Interviewer: Which surface of the target, tRNA (guanosine(18)-2'-O)-methyltransferase, does this 78-residue minibinder cover?

The target sequence is: MQLSHEETQFERKTFPITIICDHIYFQQNIGSIFRISEAFGVEAIFFLGKDIPLTPRKINKTSRSTHLRVPYTVVETELEIKEYLLANKYEIIALEIAHNSEALQKVSIERNKKIALLIGSEISGVSESLLEIAHQVVHIDMFGANSSMNVAQAASICLYEITNQLLQLK

The starting binder is: QKEMSEEEKAAKKELERTLEMMRKLLKKFRETGSERYADIFFRAFQNFIDVYIDDGMPKYYELFIEALEILAELIAAQ

Here is the predicted structure of the unmutated complex.
């Protein structure tokens, strides 16, 4: 027997995870990122890029009001976000298919480290400059003929694995 | 004197950026034949339509016509 949304009882929890969105512009992806961030207990979201479309009306439409519970900031330059992540000692994990990437399930999670999860442009992925500062680059293994996956879908799979590992590290 | 709202100015920028993304994706689709770029293209087109209906219609009708022309080019390339 399936439960309704109102009948579910999940433990409310926030994890030391911040999402860095590298030039994500599509409204549905922005909204989905807010929804999955709220669902997985993400502390904060940074949107990197010029003219990211984040008016309250647009966010409300696609996020189903989850943006009211997840803090977010817009930064326009890579330098600003790189300096922030390094100064605050984030473990930087990039979600990207790259020459040096490892399968997501092999990701190394330390109990006392803040995590920054880098996710990339709908067209271009994570920039090479940001990949260069990542401590780990992970990909999701895919077994079909088409290697394309929506960025918000990929982020949700990644958050599931990371939060699951964090829960096991108590 | 008619004043453009901050939302209308932001919408113009968003529509223009989405058109540029659509053109890049059309080019990549033509170069590769990959369904990946067509899939991303249709998501960009949906984003264009959502913004146009919410904030751009009817003021940015010319941009809407341009989006339809790019879409027609993608369909013809399939």
């Amino acid at each position: 027997m399936q439960l309704s949304h109102e009948e579910t009882q999940f433990e409310r929890k926030t994890f030391p995870i911040t999402i860095i969105c590298d030039h994500i512009y599509f409204q549905q992806n922005i909204g989905s990122i807010f929804r999955i961030s709220e669902a997985f207990g993400v502390e904060a979201i940074f949107f990197l890029g010029k003219d990211i479309p984040l008016t309250p009306r647009k966010i409300n439409k696609t996020s189903r009001s989850t943006h009211l519970r997840v803090p977010y900031t817009v930064v326009e330059t890579e330098l600003e976000i790189k300096e922030y992540l390094l100064a605050n000692k984030y473990e930087i994990i990039a979600l990207e298919i790259a020459h040096n990437s490892e399968a997501l399930q092999k990701v190394s999670i330390e109990r006392n480290k803040k995590i920054a999860l880098l996710i990339g442009s709908e067209i271009s992925g994570v920039s090479e400059s940001l990949l260069e500062i990542a401590h780990q680059v992970v990909h999701i293994d895919m077994f079909g003929a088409n290697s394309s996956m929506n960025v918000a879908q990929a982020a949700s799979i990644c958050l599931y694995e990371i939060t699951n590992q964090l829960l096991q590290l108590k | 004197q008619k004043e453009m709202s901050e939302e209308e100015k932001a919408a113009k920028k968003e529509l223009e950026r989405t058109l540029e993304m659509m053109r890049k994706l059309l080019k990549k689709f033509r170069e590769t034949g990959s369904e990946r770029y067509a899939d991303i293209f249709f998501r960009a087109f949906q984003n264009f339509i959502d913004v146009y209906i919410d904030d751009g219609m009817p003021k940015y009708y010319e941009l809407f016509i341009e989006a339809l022309e790019i879409l027609a080019e993608l369909i013809a390339a399939q």

Designer: The binder's first two helices cover a patch of loops and helices. The target's loops present Y25, F26, P53 and I123, along with polar residues such as D51 and N150. Its helices supply Q27 and the positively charged R57, K58 and K61. All the structures and binding effects we discuss are computed, not measured in a laboratory.

Interviewer: We begin with R to E at position 43, in the binder's second helix, where the arginine rests against target F26. True or false: this mutation costs some binding.

Designer: False, it is predicted to gain binding. E43 still rests on F26 and adds a hydrogen bond to target N150. Its carboxylate can accept a bond from that amide, which probably explains the gain. This candidate becomes the baseline, the design we mutate and compare against.

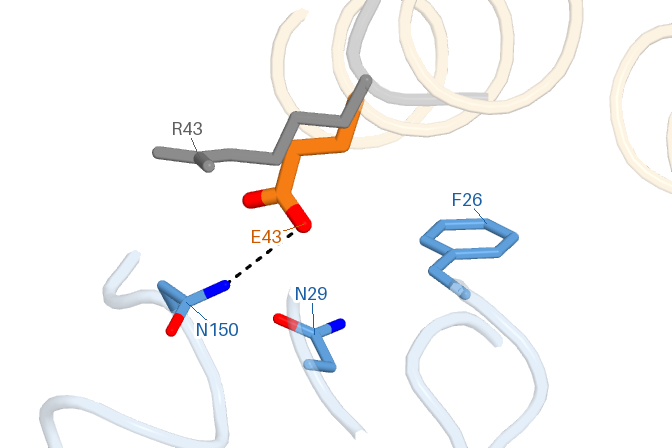
R to E at position 43 beside target F26, N29 and N150, with the old side chain gray, the new one orange and target residues blue. Only one of the repeated predictions is pictured each time, with dashes for its possible hydrogen bonds; the text goes by what most predictions agree on, which may be fewer bonds.

Interviewer: Binder M21, in the first helix, lies against target Y25, F26 and I123. Does M to I at position 21 strengthen binding?

Designer: No, predicted binding stays about the same. Isoleucine keeps F26 and I123 but loses Y25, and binder L25 slips off I123. The remaining hydrophobic contact seems sufficient. We keep methionine.

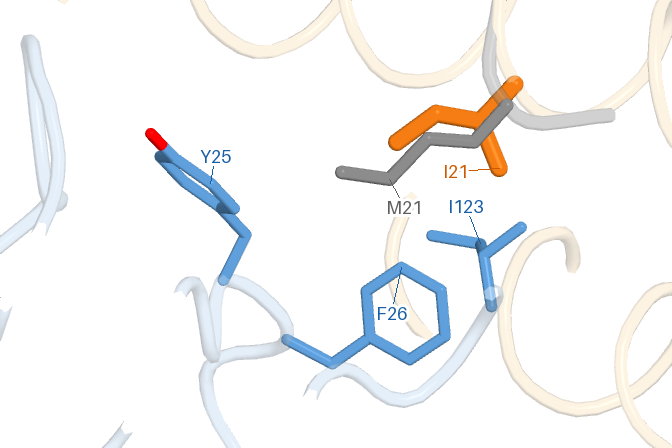
M to I at position 21, with target Y25, F26 and I123.

Interviewer: In the same helix, binder E14 hydrogen-bonds to target Q27 and sits against Q27 and P53. Does E to R at position 14 weaken or strengthen the association?

Designer: It weakens it greatly in the prediction. Arginine still meets P53, but loses the Q27 bond and brings positive charge close to target K58, so repulsion likely contributes. Binder M21 also leaves target Y25, and binder D39 loses its hydrogen bond to target N146.

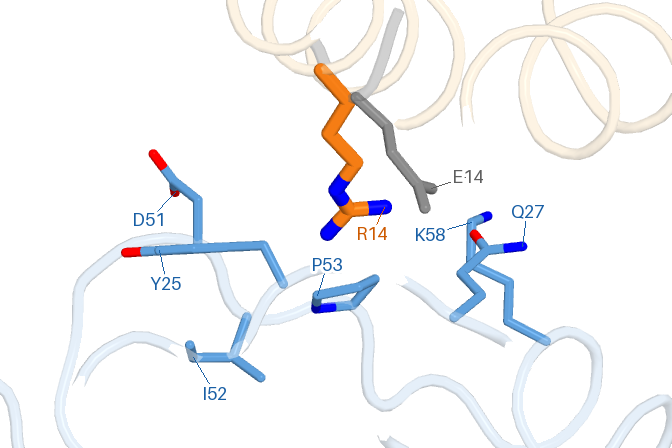
E to R at position 14, with target Q27, P53 and K58 among the neighbors.

Interviewer: Now take E to Q at position 14 with E to Y at position 43. These glutamates bond to target Q27 and N150, respectively. Is this a better binder than the baseline?

Designer: No, it is predicted to be far poorer, with no reliable bound arrangement. Removing both carboxylates may deprive each helix of a polar anchor, but I cannot divide the blame between them.

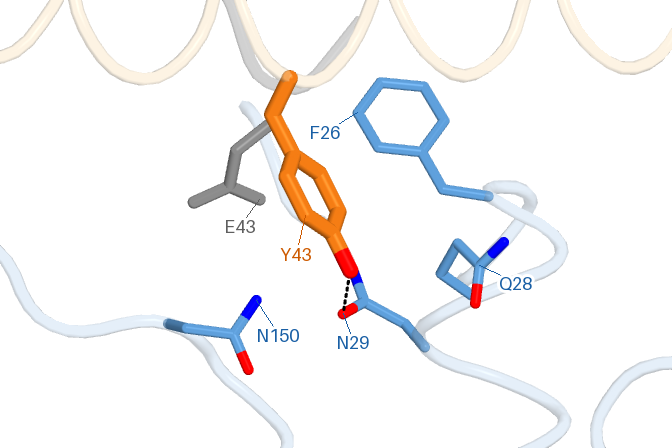
E to Y at position 43, with target F26, Q28, N29 and N150.

Interviewer: Binder N47, in the second helix, contacts target F26 and hydrogen-bonds to the backbone of Q27. Rank N to E at position 47 against the baseline.

Designer: The baseline is expected to bind more strongly. Glutamate keeps both interactions and also leans on Q27, but binder E14 loses its bond to Q27 and binder E7 its salt bridge to target R57. The longer, charged side chain may unsettle the fit around Q27.

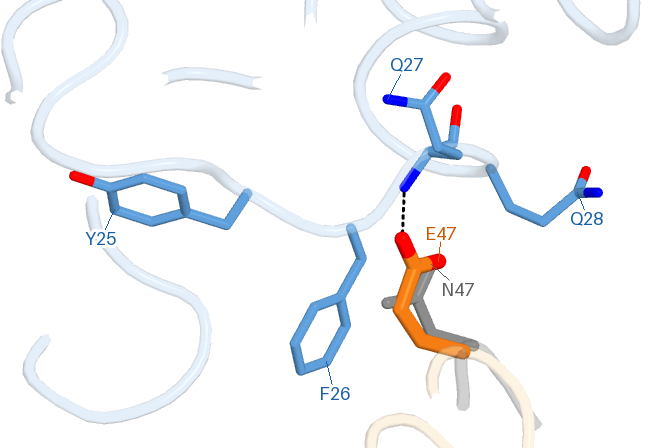
N to E at position 47, with target Y25, F26, Q27 and Q28.

Interviewer: Consider E to K at position 14 with K to P at position 24. The glutamate engages target Q27 and P53, while the lysine, also in the first helix, has no lasting target contact. Does this candidate hold on more tightly?

Designer: Seemingly not. Its predicted grip loosens sharply, and no dependable binding position emerges. Lysine reverses the charge near target K58, and proline tends to disrupt helices. Either could be responsible.

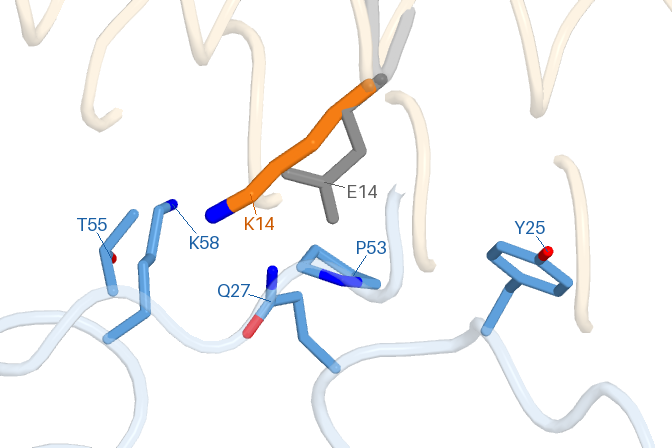
E to K at position 14, laid onto the earlier design's pose, with target Q27, P53 and K58.

Interviewer: Binder E43 meets target F26 and bonds to N150. True or false: E to A at position 43 costs some binding.

Designer: True, the prediction shows a loss. Alanine only grazes F26 and cannot bond to N150. That suggests glutamate contributes something itself, beyond removing the original arginine.

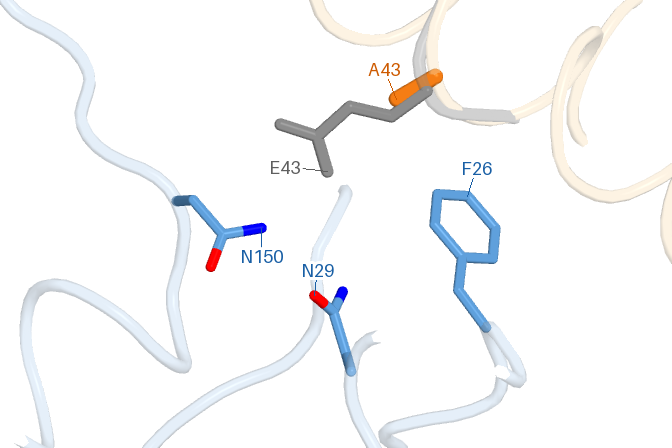
E to A at position 43, with target F26, N29 and N150.

Interviewer: Early in the first helix, binder E7 forms a salt bridge with target R57. Does E to Q at position 7 strengthen binding?

Designer: No, computed binding is about unchanged. Glutamine gives up the bridge and hardly reaches R57. An exposed charge pair competes with water and may be worth little. The baseline stands.

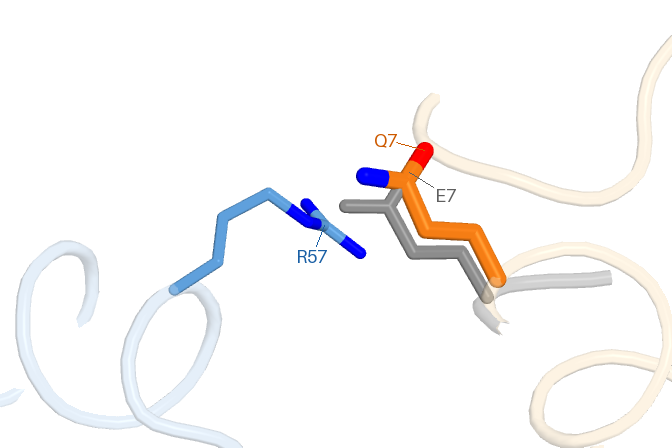
E to Q at position 7, with target R57.

Interviewer: What about E to V at position 14, replacing the glutamate that contacts target Q27 and P53? Does it weaken or strengthen the association?

Designer: It weakens the modelled association. Valine retains P53 but loses Q27. Since it brings no positive charge, repulsion is unlikely to be the whole story here, and glutamate's own polar interactions appear to matter.

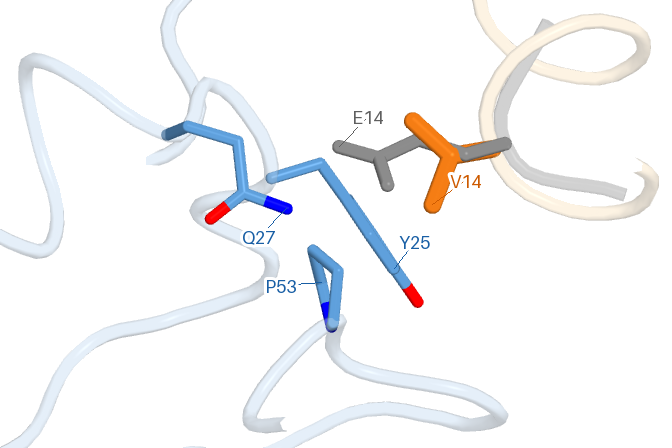
E to V at position 14, with target Y25, Q27 and P53.

Interviewer: Two second-helix mutations come together: E to L at position 43 and D to Q at position 55. E43 engages target F26 and N150, and D55 forms salt bridges with target R57 and K58. Is this the better binder?

Designer: No, it is predicted to be much poorer, and where it would sit is uncertain. Leucine cannot bond to N150, and glutamine lacks the charge to pair with R57 and K58. Both losses could matter, but their shares are unknown.

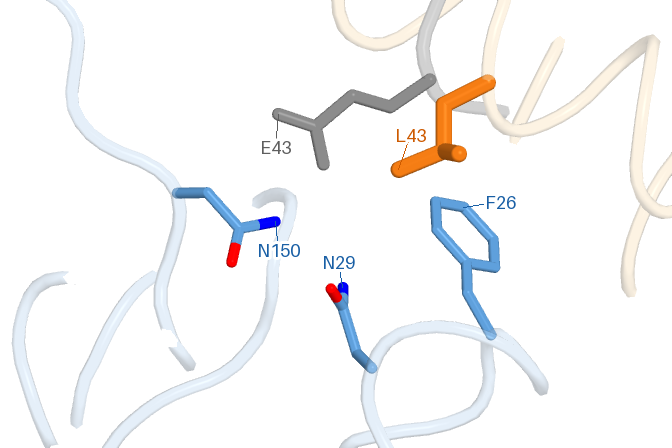
E to L at position 43, with target F26, N29 and N150.

Interviewer: Binder K28, in the first helix, just brushes target I123. How does K to F at position 28 rank against the baseline?

Designer: They look equivalent in the prediction. Phenylalanine also only brushes I123, so the ring probably buries too little surface to help. Lysine stays.

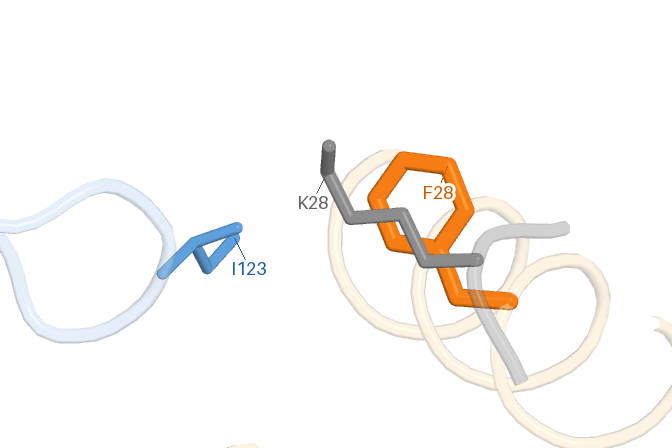
K to F at position 28, with target I123.

Interviewer: Take K to R at position 24 with D to E at position 54. K24 has no persistent target contact, while D54, in the second helix, pairs with target K61. Does this candidate grip more tightly?

Designer: Seemingly not, its modelled grip stays similar. R24 skims target I123 and S124. E54 keeps the K61 bridge, lies against target R57 and bridges to it too, while binder E7 loses its R57 bridge. That may simply exchange one charge pair for another. Neither mutation is kept.

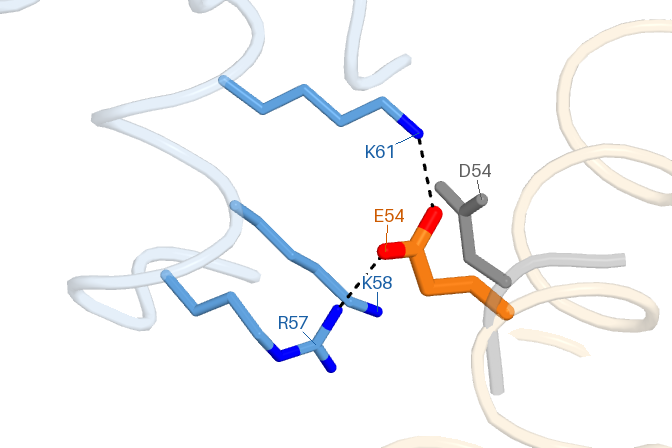
D to E at position 54, with target R57, K58 and K61.

Interviewer: In the second helix, we have E to Q at position 35 and A to G at position 44. E35 makes no regular target contact, and A44 sits against target F26. True or false: the pair costs some binding.

Designer: False, binding is predicted to improve. Q35 still has no regular contact, and G44 scarcely meets F26, so the contacts don't explain the gain. Neither mutation can be credited alone. Both go into the new baseline.

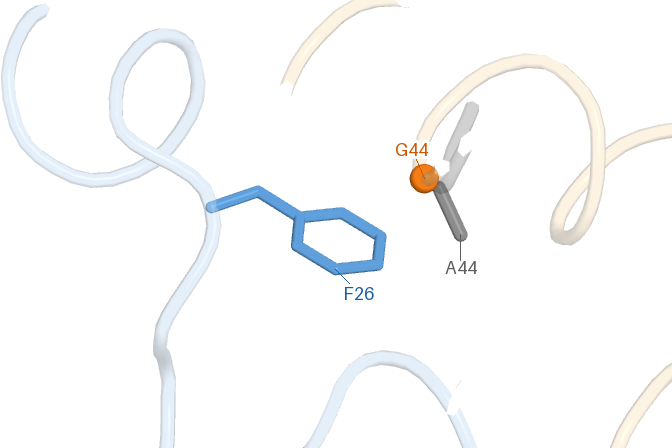
A to G at position 44, with target F26.

Interviewer: In this baseline, binder E14 bonds to target Q27, rests on Q27 and P53, and forms a salt bridge with K58. Does E to Y at position 14 strengthen binding?

Designer: No, predicted binding gets much weaker. Tyrosine lies against Q27 and P53 and bonds to the Q27 backbone, but the salt bridge is gone. Binder N47 gains contact with target Q28, including a backbone hydrogen bond, and binder V51 meets K58. Those additions apparently cannot replace a carboxylate beside Q27 and K58.

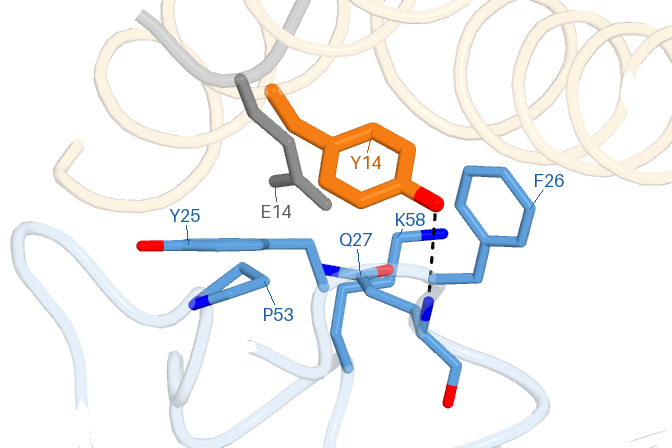
E to Y at position 14, with target Q27, P53 and K58 among the neighbors.

Interviewer: Consider M to L at position 21 with L to Y at position 25, both in the first helix. M21 contacts target F26 and I123, and L25 contacts I123. Does the pair weaken or strengthen the association?

Designer: It weakens it greatly, by prediction. The new residues keep those partners, and binder D50 gains a hydrogen bond to target Q28. However, binder R17 loses its salt bridge to target D51 and its bond to the K50 backbone, while binder I40 leaves target E122. The altered shapes may shift the binder, though neither mutation is isolated.

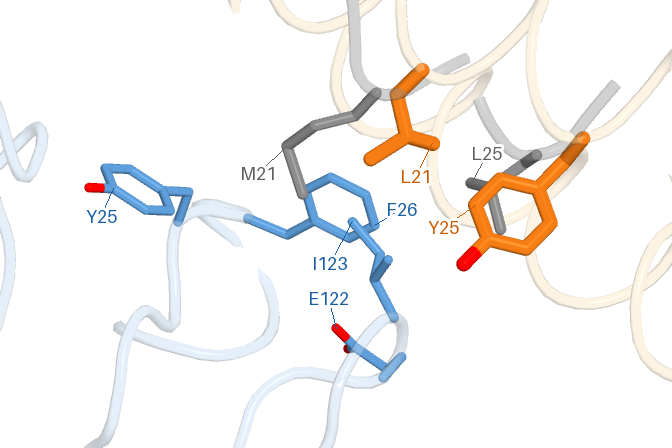
M to L at position 21 and L to Y at position 25, with target Y25, F26, E122 and I123.

Interviewer: Binder R36, in the second helix, leans on target S148. Does R to H at position 36 make a better binder?

Designer: No, the two are predicted to be on par. Histidine leans on S148 as well, so this contact seems not to need arginine's length or charge. The baseline is unchanged.

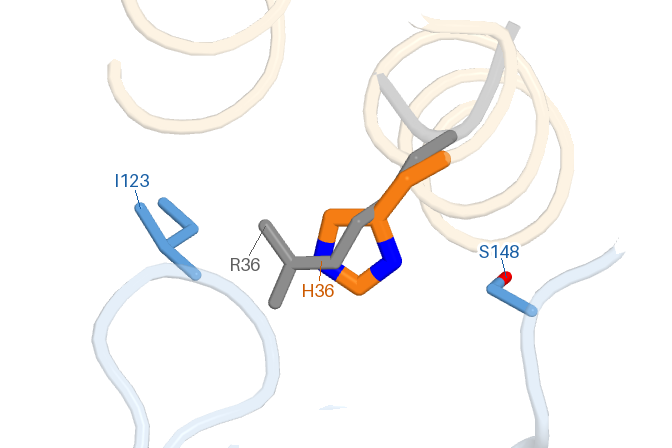
R to H at position 36, with target I123 and S148.

Interviewer: Binder L25 lies against target I123. Rank L to A at position 25 against the baseline.

Designer: The candidate appears stronger in the prediction. Alanine hardly contacts I123, but binder Y37 and I40 now settle against it, and binder M21 moves from I123 to target E122. The smaller side chain may make room for I123 to nestle against the second helix. This becomes the baseline.

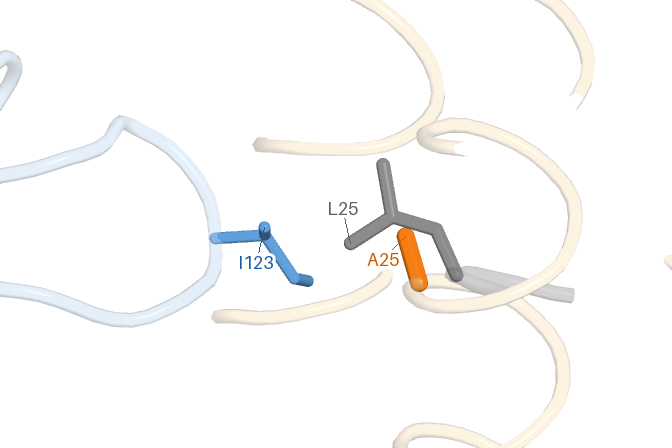
L to A at position 25, with target I123.

Interviewer: Binder T18, in the first helix, lightly touches target F26. Does T to R at position 18 give a tighter hold?

Designer: Seemingly not. The predicted hold is far looser, with no trustworthy bound structure. A long, charged side chain may not fit beside F26, though there are no reliable contacts to confirm that.

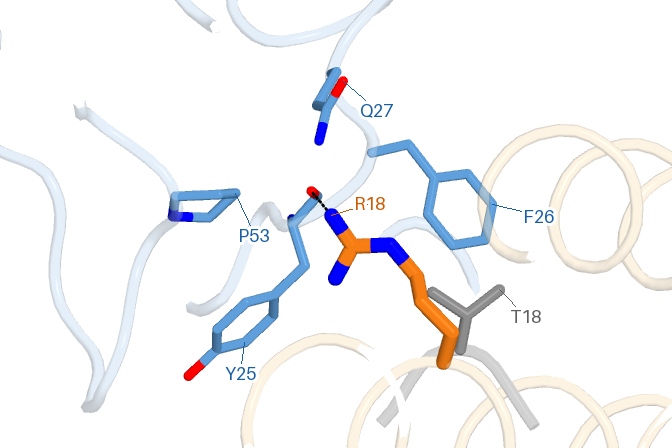
T to R at position 18, with target Y25, F26, Q27 and P53.

Interviewer: Which design comes out best overall?

Designer: The one carrying R to E at position 43, E to Q at position 35, A to G at position 44 and L to A at position 25. It is predicted to bind far better than the start, with a confidently modelled interface.

Its sequence is: QKEMSEEEKAAKKELERTLEMMRKALKKFRETGSQRYADIFFEGFQNFIDVYIDDGMPKYYELFIEALEILAELIAAQ

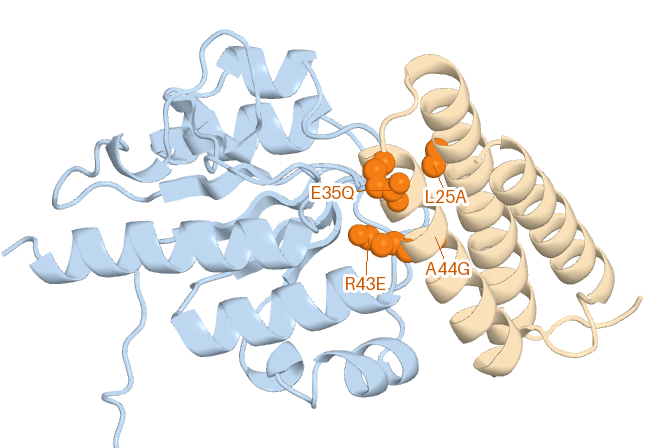
The whole final complex, with the target pale blue, the binder pale orange and side chains that differ from the start as orange spheres.

Interviewer: So what does this target want from a binder?

Designer: The predictions favor well-placed acidic side chains around a snug hydrophobic patch. They prefer glutamate at binder position 14, facing target Q27 and K58, and at 43, reaching N150. Asparagine suits 47, beside target F26 and Q27. The best design also pairs binder K13 and R17 with target D51, and binder D54 and D55 with the target's basic helix, though none of these is changed alone.

Methionine or isoleucine serves at binder position 21, over target F26. Alanine is favored at 25, with binder Y37 and I40 meeting target I123. Glutamine at 35 and glycine at 44 are supported only as a pair, while positions 7, 28 and 36 each tolerate a substitution.

The predictions argue against replacing either key glutamate, especially with positive charge near target K58, and against glutamate at 47 or arginine at 18. A new contact seems to be worth little if it disturbs the ones around it.